# Fitting a nanobody to a CopC domain

One aspartate stands out on this CopC domain-containing protein from Sphingomonas. It sits in a loop, where arginine and tyrosine side chains of the starting nanobody gather around its negative charge.

The target sequence: MRRLILSSAAAMLIAAPAFAHPDLVSSTPAADATVAPTNRVEITFSDKLTAQSVGATLEMVDMPGMRMAAPMKMKAATSVSTDGMTLIATTSKPLPKGTYKLTYHVASADTHGVDGDLAFTVQ

The starting nanobody: QVQLVESGGGLVQAEGSLRLSCLVSGDEDLSSIPGWYRQAPGKQREFVARIGRSGRPNYADSVRGRFTISKDNSKKTLYLQMGSLQPEDTAVYYCRLVSDFLYWGQGTQVTVSS

Computed backbone of the complex, before any changes:
């Protein structure tokens, strides 16, 4: 007689909180896109941002038909959307033609920040 | 003077594999946005893969699951492991770096025979 011993497994629901790092979900301009002149760069993240813990630097890294001696830092104001999910960088005038790198630092409700970057081209 | 030099291209049969390398020489490294692009005859250059500052790779839909981008910062070398190659992958593959400036390699030819 083979007895199958069915051990009662106690259902252990461990809802360990996954610390959500804010990951880039989408951006406008999209990463590596070529777009018409714009004065606004938006990055939407997978988690709510802490508004006082965000920053961004926008630089032109290539100017068509021109040799650049150094990257050109663009004057941009940084803010977070009302729903807390989007980093917004805004310039006073539409960005001139060129290839741009946005470098950013963001943090969510945890204390850990995330650095990232993206590039796009204005034509 | 910064240069990006691709290697590892060639002729391969469909379903085959190749590994591309891109060596960064000069006063740059792979800390910003290195990536791979390709251009097939008669087509515009298109994005293939990038691995930015966060270290998280991103792929074009047409190559996701078949290609793997990686980098070795100590060797200043960017890699593209290409598996399950199809004739549609035939193109010149370019290394690109976005750092203080935009840099392009000269390209390496990949040809996938049916």
């Amino acid at each position: 007689m083979r007895r199958l011993i069915l051990s009662s497994a106690a259902a252990m629901l461990i809802a360990a909180p996954a610390f959500a790092h804010p990951d880039l979900v989408s951006s406008t301009p999209a990463a590596d896109a070529t777009v018409a002149p714009t004065n606004r760069v938006e990055i939407t993240f997978s988690d709510k941002l802490t508004a006082q813990s965000v920053g961004a630097t926008l630089e032109m890294v290539d100017m068509p038909g021109m040799r650049m001696a150094a990257p050109m830092k663009m004057k941009a104001a940084t803010s977070v959307s009302t729903d807390g999910m989007t980093l917004i960088a805004t310039t006073s005038k539409p960005l001139p033609k060129g290839t741009y790198k946005l470098t950013y630092h963001v943090a969510s409700a945890d204390t850990h920040g995330v650095d990232g970057d993206l590039a796009f081209t204005v034509q | 003077q910064v240069q990006l030099v691709e290697s590892g291209g060639g002729l391969v049969q469909a379903e085959g594999s190749l590994r591309l390398s891109c060596l960064v020489s000069g006063d740059e490294d792979l800390s910003s946005i290195p990536g791979w692009y390709r251009q097939a005859p008669g087509k515009q250059r298109e994005f293939v893969a990038r691995i930015g500052r966060s270290g998280r790779p991103n792929y074009a839909d047409s190559v996701r699951g078949r290609f793997t981008i990686s980098k070795d910062n100590s060797k200043k070398t960017l890699y593209l492991q290409m598996g399950s190659l199809q004739p549609e992958d035939t193109a010149v593959y370019y290394c690109r770096l976005v750092s203080d400036f935009l840099y392009w390699g000269q390209g390496t030819q990949v040809t996938v025979s049916s």

That aspartate is target D32. Elsewhere, the binder's CDR1 and CDR2 loops meet a strand carrying target D117, while CDR3 reaches the target loop from M68 to P71. All structures and outcomes here come from computation, and none from experiment. Each candidate is built on the best design so far and compared with it, and mutations always refer to the binder.

## Around the target's aspartates

What do S32G, R53S and V98I do together? They make a better predicted binder and are carried forward. G32 gives up hydrogen bonds to target K101 and D117, while I98 keeps valine's partners. S53 trades a salt bridge with target D117 for a hydrogen bond and removes a positive charge near target K101. That relief may help, though no mutation is isolated.

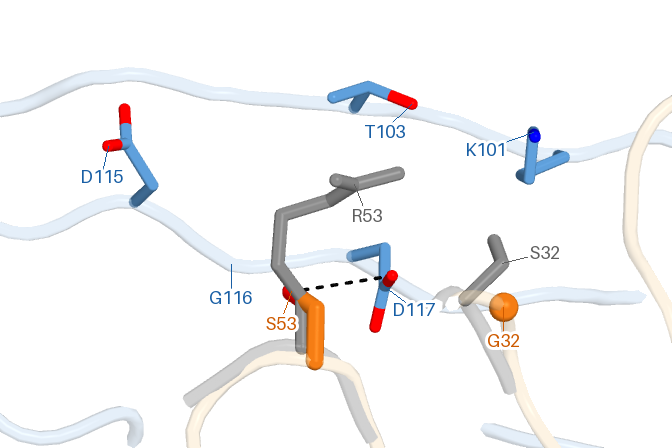
R53S and S32G near target K101 and D117, with old side chains gray, new ones orange and target residues blue. Throughout, dashed lines are the polar contacts of just the one model drawn; some don't hold up in repeat predictions, and the text doesn't count them.

How about I33L, R50I and F101Y? Predicted binding is far weaker, and the nanobody cannot be placed reliably. Isoleucine cannot replace the salt bridge from R50 to target D32, which is one plausible cause.

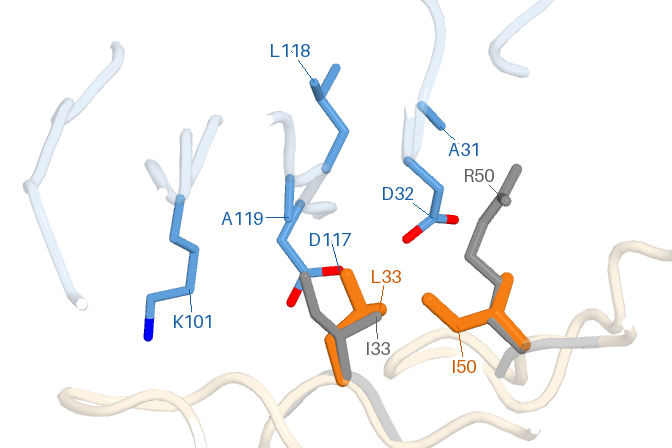
I33L and R50I, overlaid on the earlier design's pose, near target D32, K101 and L118.

What follows from G52R and D100G? The candidate comes out far behind, with no dependable binding position. G52 only grazed target D117, and D100 rested against target P71. Arginine may not fit the glycine's space, or the new glycine may loosen CDR3.

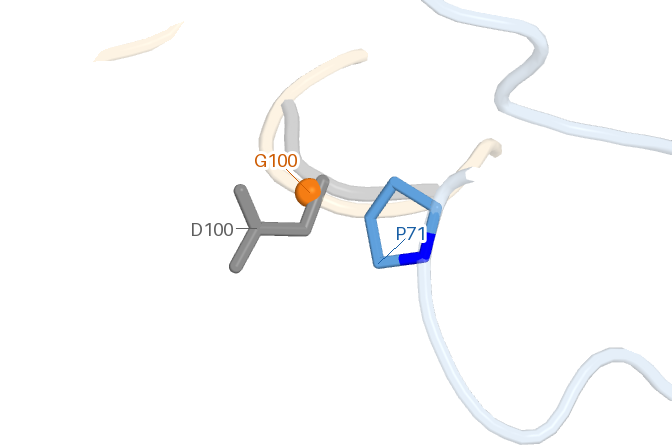
D100G beside target P71.

And R50N with S53Y? The predicted effect is strongly negative. The salt bridge to target D32 becomes a hydrogen bond, and Y53 leans on target D115 instead of hydrogen bonding to D117. The binder also shifts, separating its R56 from target D23 and its I98 from target A119.

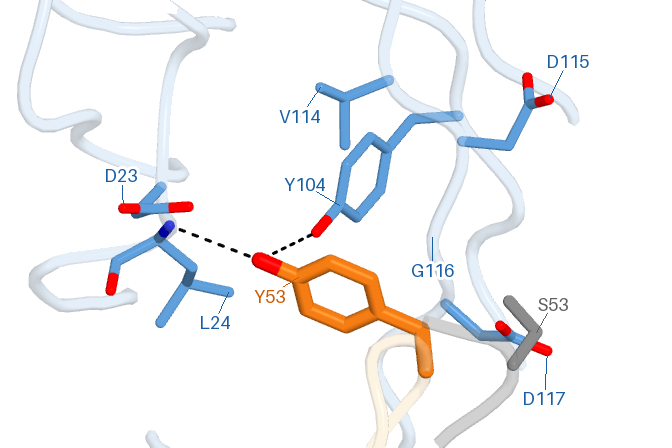
S53Y near target D23, D115 and D117.

How do G32P and R50M fare? They give a much poorer predicted binder of uncertain placement. Methionine is long but offers target D32 no countercharge, and proline may constrain CDR1 where glycine brushed target D117.

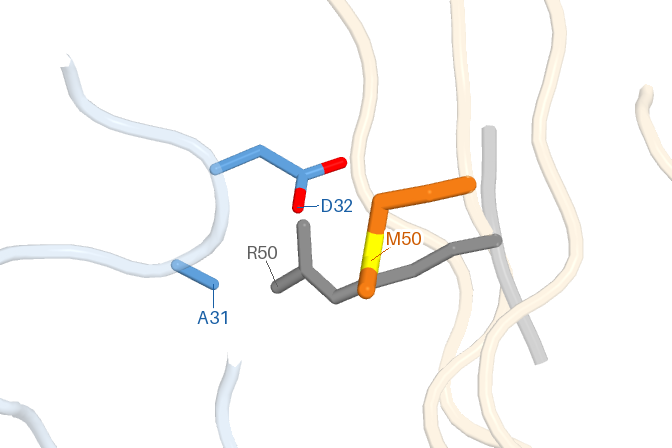
R50M beside target A31 and D32.

What about R50T with G52A? This pair is predicted to bind far more weakly, and no convincing complex emerges. Threonine removes the charge facing target D32, while alanine adds bulk near target D117, so either could be responsible.

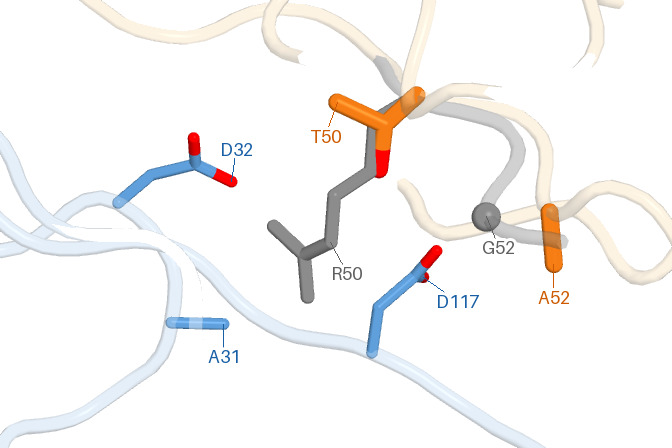
R50T and G52A, overlaid on the earlier design's pose, near target D32 and D117.

## CDR3 and the loop around target P71

What happens with I98V and D100R? The candidate comes out ahead in the prediction and becomes the best design so far. The restored V98 still lies against target K101 and A119, and R100 touches target P71 as aspartate did. These unchanged partners do not explain the gain.

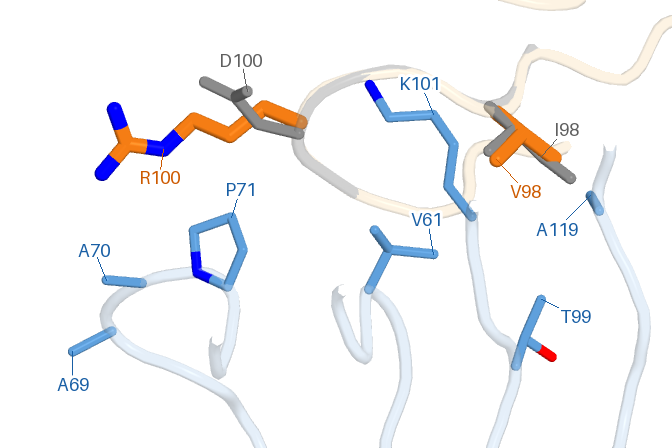
I98V and D100R near target P71, K101 and A119.

Where do G32R and F101Y lead? Predicted binding is much weaker. R32 forms a salt bridge with target D117 but sits near the like charge of target K101. Y101 hydrogen bonds to the backbone of target A69 but loses phenylalanine's contact with target M68. The new polar contacts may not repay those costs.

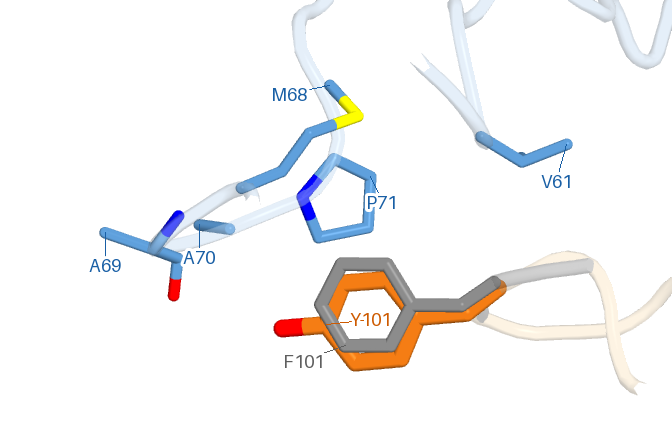
F101Y against target M68, A69, A70 and P71.

What if R100Y comes with F101V? The result is a far poorer predicted binder. Y100 adds contact with target A70, and binder L102 with target V61. However, the smaller V101 no longer reaches target A69, and binder R56 loses its salt bridge to target D23, losses that may outweigh the additions.

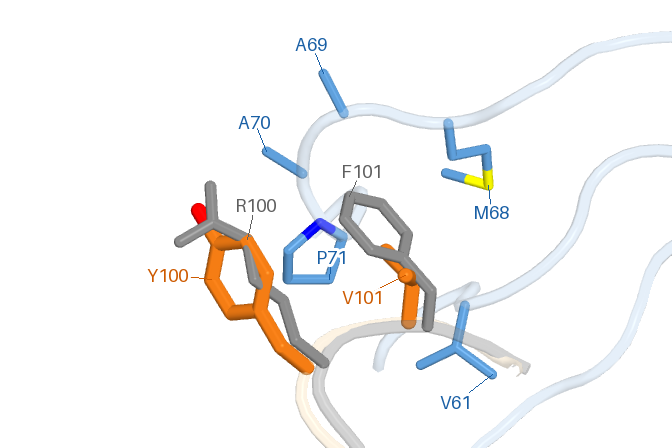
F101V and R100Y beside the target loop from M68 to P71.

## Along the target's strands

How does the design respond to S31F and S53E? It falls far behind in the prediction. Neither new residue holds a consistent contact, so the hydrogen bonds from S53 to target D117 disappear. Glutamate is probably repelled by this acidic strand.

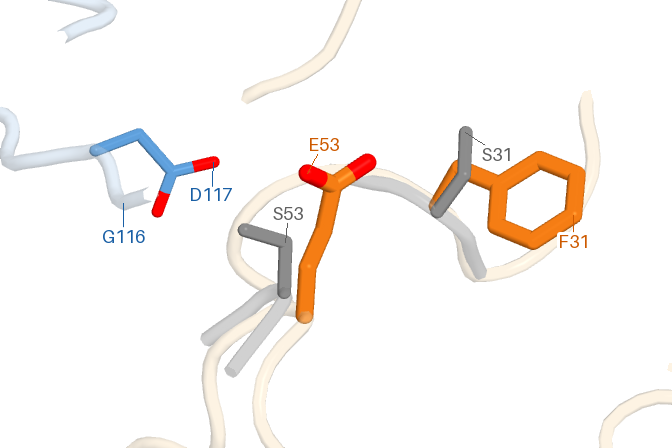
S53E and S31F near target G116 and D117.

What comes of I33T, S99K and L102F? The predicted effect is sharply negative, leaving no trustworthy pose. I33 had nestled against target K101 and D117 through A119, while S99 and L102 made backbone hydrogen bonds with target K101 and V61, respectively. Added polarity at the first position or bulk at the others could upset that fit.

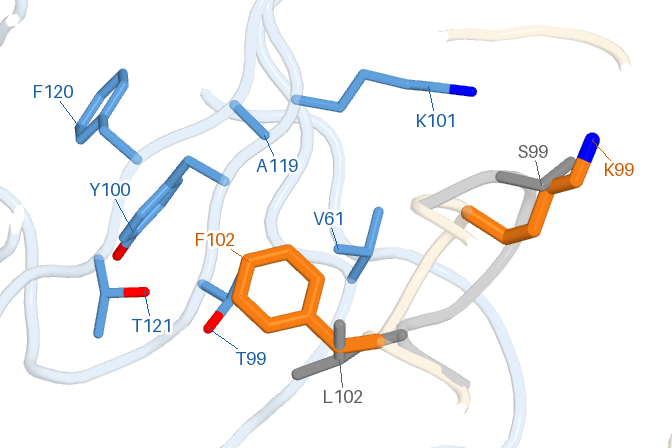
L102F and S99K, overlaid on the earlier design's pose, near target V61, T99 and K101.

And G32L, I33V and F101E? Predicted binding is far weaker, and the arrangement is unresolved. Glutamate would bring a charge to the nonpolar loop that phenylalanine covered, a likely penalty, although the reshaped CDR1 may contribute.

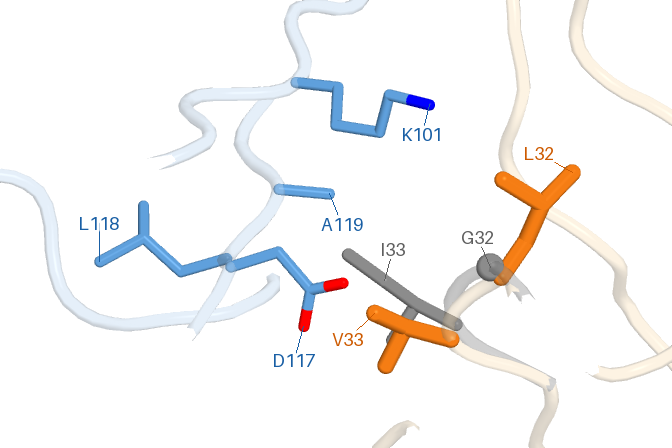
I33V and G32L, overlaid on the earlier design's pose, near target K101, D117 and L118.

What do R96H, V98W and F101Y bring? They yield a much poorer predicted binder that cannot be positioned with confidence. Histidine, shorter and mostly neutral, probably forfeits the salt bridge from R96 to target D32, and tryptophan may crowd target K101 and A119.

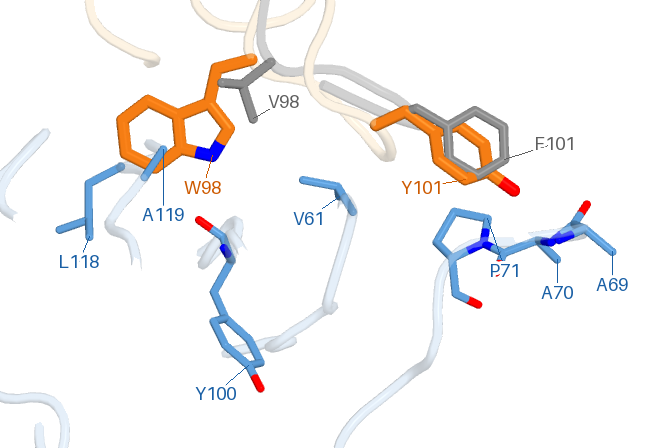
V98W and F101Y, overlaid on the earlier design's pose, near target P71 and A119.

## From the acidic strand to the nonpolar loop

How do S53R and R100Y perform? The candidate is predicted to bind much more weakly. R53 lies along target D115 and G116 without serine's hydrogen bonds to target D117, which may be the cost. Y100 simply takes over the contact with target P71.

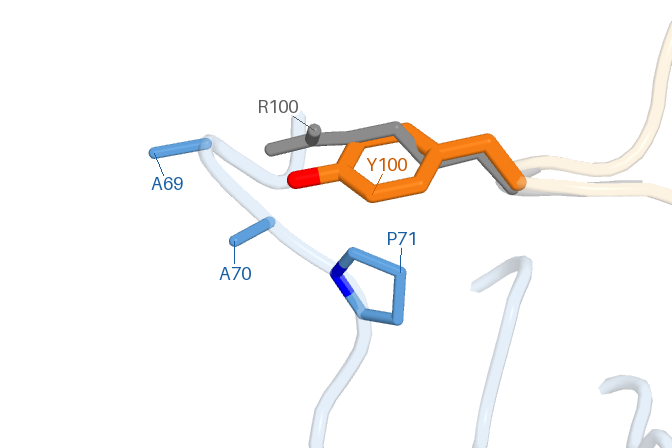
R100Y near target A69, A70 and P71.

What if P34A joins S53R and R100Y? Predicted binding is stronger, and all three mutations are kept. R53 now lies along target D115 through D117 and retains the backbone hydrogen bond to D117, while Y100 covers target A70 as well as P71. Only P34A separates this candidate from the previous one, so it makes the difference in this setting. Neither proline nor alanine steadily touches the target there, suggesting an indirect effect, perhaps a freer backbone that lets the loops settle.

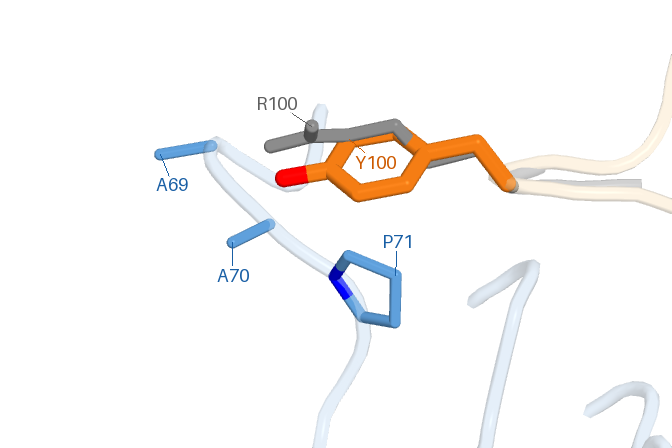
R100Y beside target A70 and P71.

What is the effect of S99M, F101L and L102F? The candidate comes out far behind in the prediction, with no reliable placement. Leucine removes the ring lying on target M68, A70 and P71, and its enlarged neighbors may disturb the backbone hydrogen bonds to target K101 and V61.

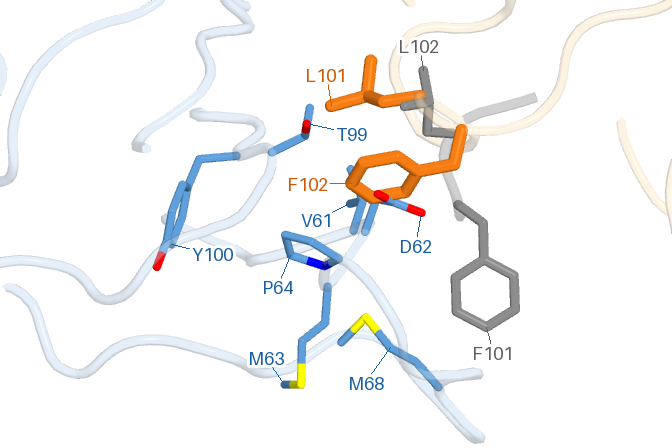
F101L and L102F, overlaid on the earlier design's pose, near target V61, D62 and M68.

## The whole interface

The best design overall carries S32G, P34A and D100Y, with binder R53 and V98 back as they began. It is a far better predicted binder than the start, and its interface is modelled with confidence.

Its sequence: QVQLVESGGGLVQAEGSLRLSCLVSGDEDLSGIAGWYRQAPGKQREFVARIGRSGRPNYADSVRGRFTISKDNSKKTLYLQMGSLQPEDTAVYYCRLVSYFLYWGQGTQVTVSS

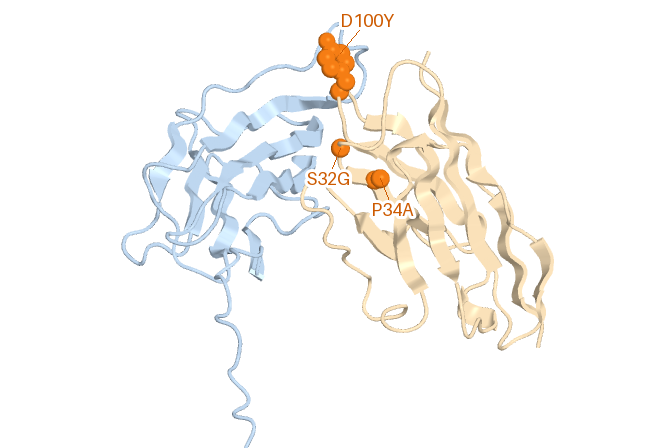
The final complex, with the target pale blue, the binder pale orange and side chains that differ from the start as orange spheres.

The predictions favor positive charge facing the target's loop aspartates: binder R50 and R96 at target D32, supported by a hydrogen bond from binder Y37, and binder R56 at target D23. Along the strands, they favor compact hydrophobic residues at binder positions 33 and 98, and backbone hydrogen bonds involving binder S99 and L102. Binder position 53 takes serine or, alongside A34, arginine, each keeping a backbone hydrogen bond to target D117. Binder Y100 and F101 cover the nonpolar loop with aromatic rings.

The predictions disfavor candidates that replace binder R50, I33, F101 or L102, enlarge binder G32 or G52, or point an acid at target D117. Those mutations always came with others, so they are patterns to avoid, with the cost of each one still uncertain.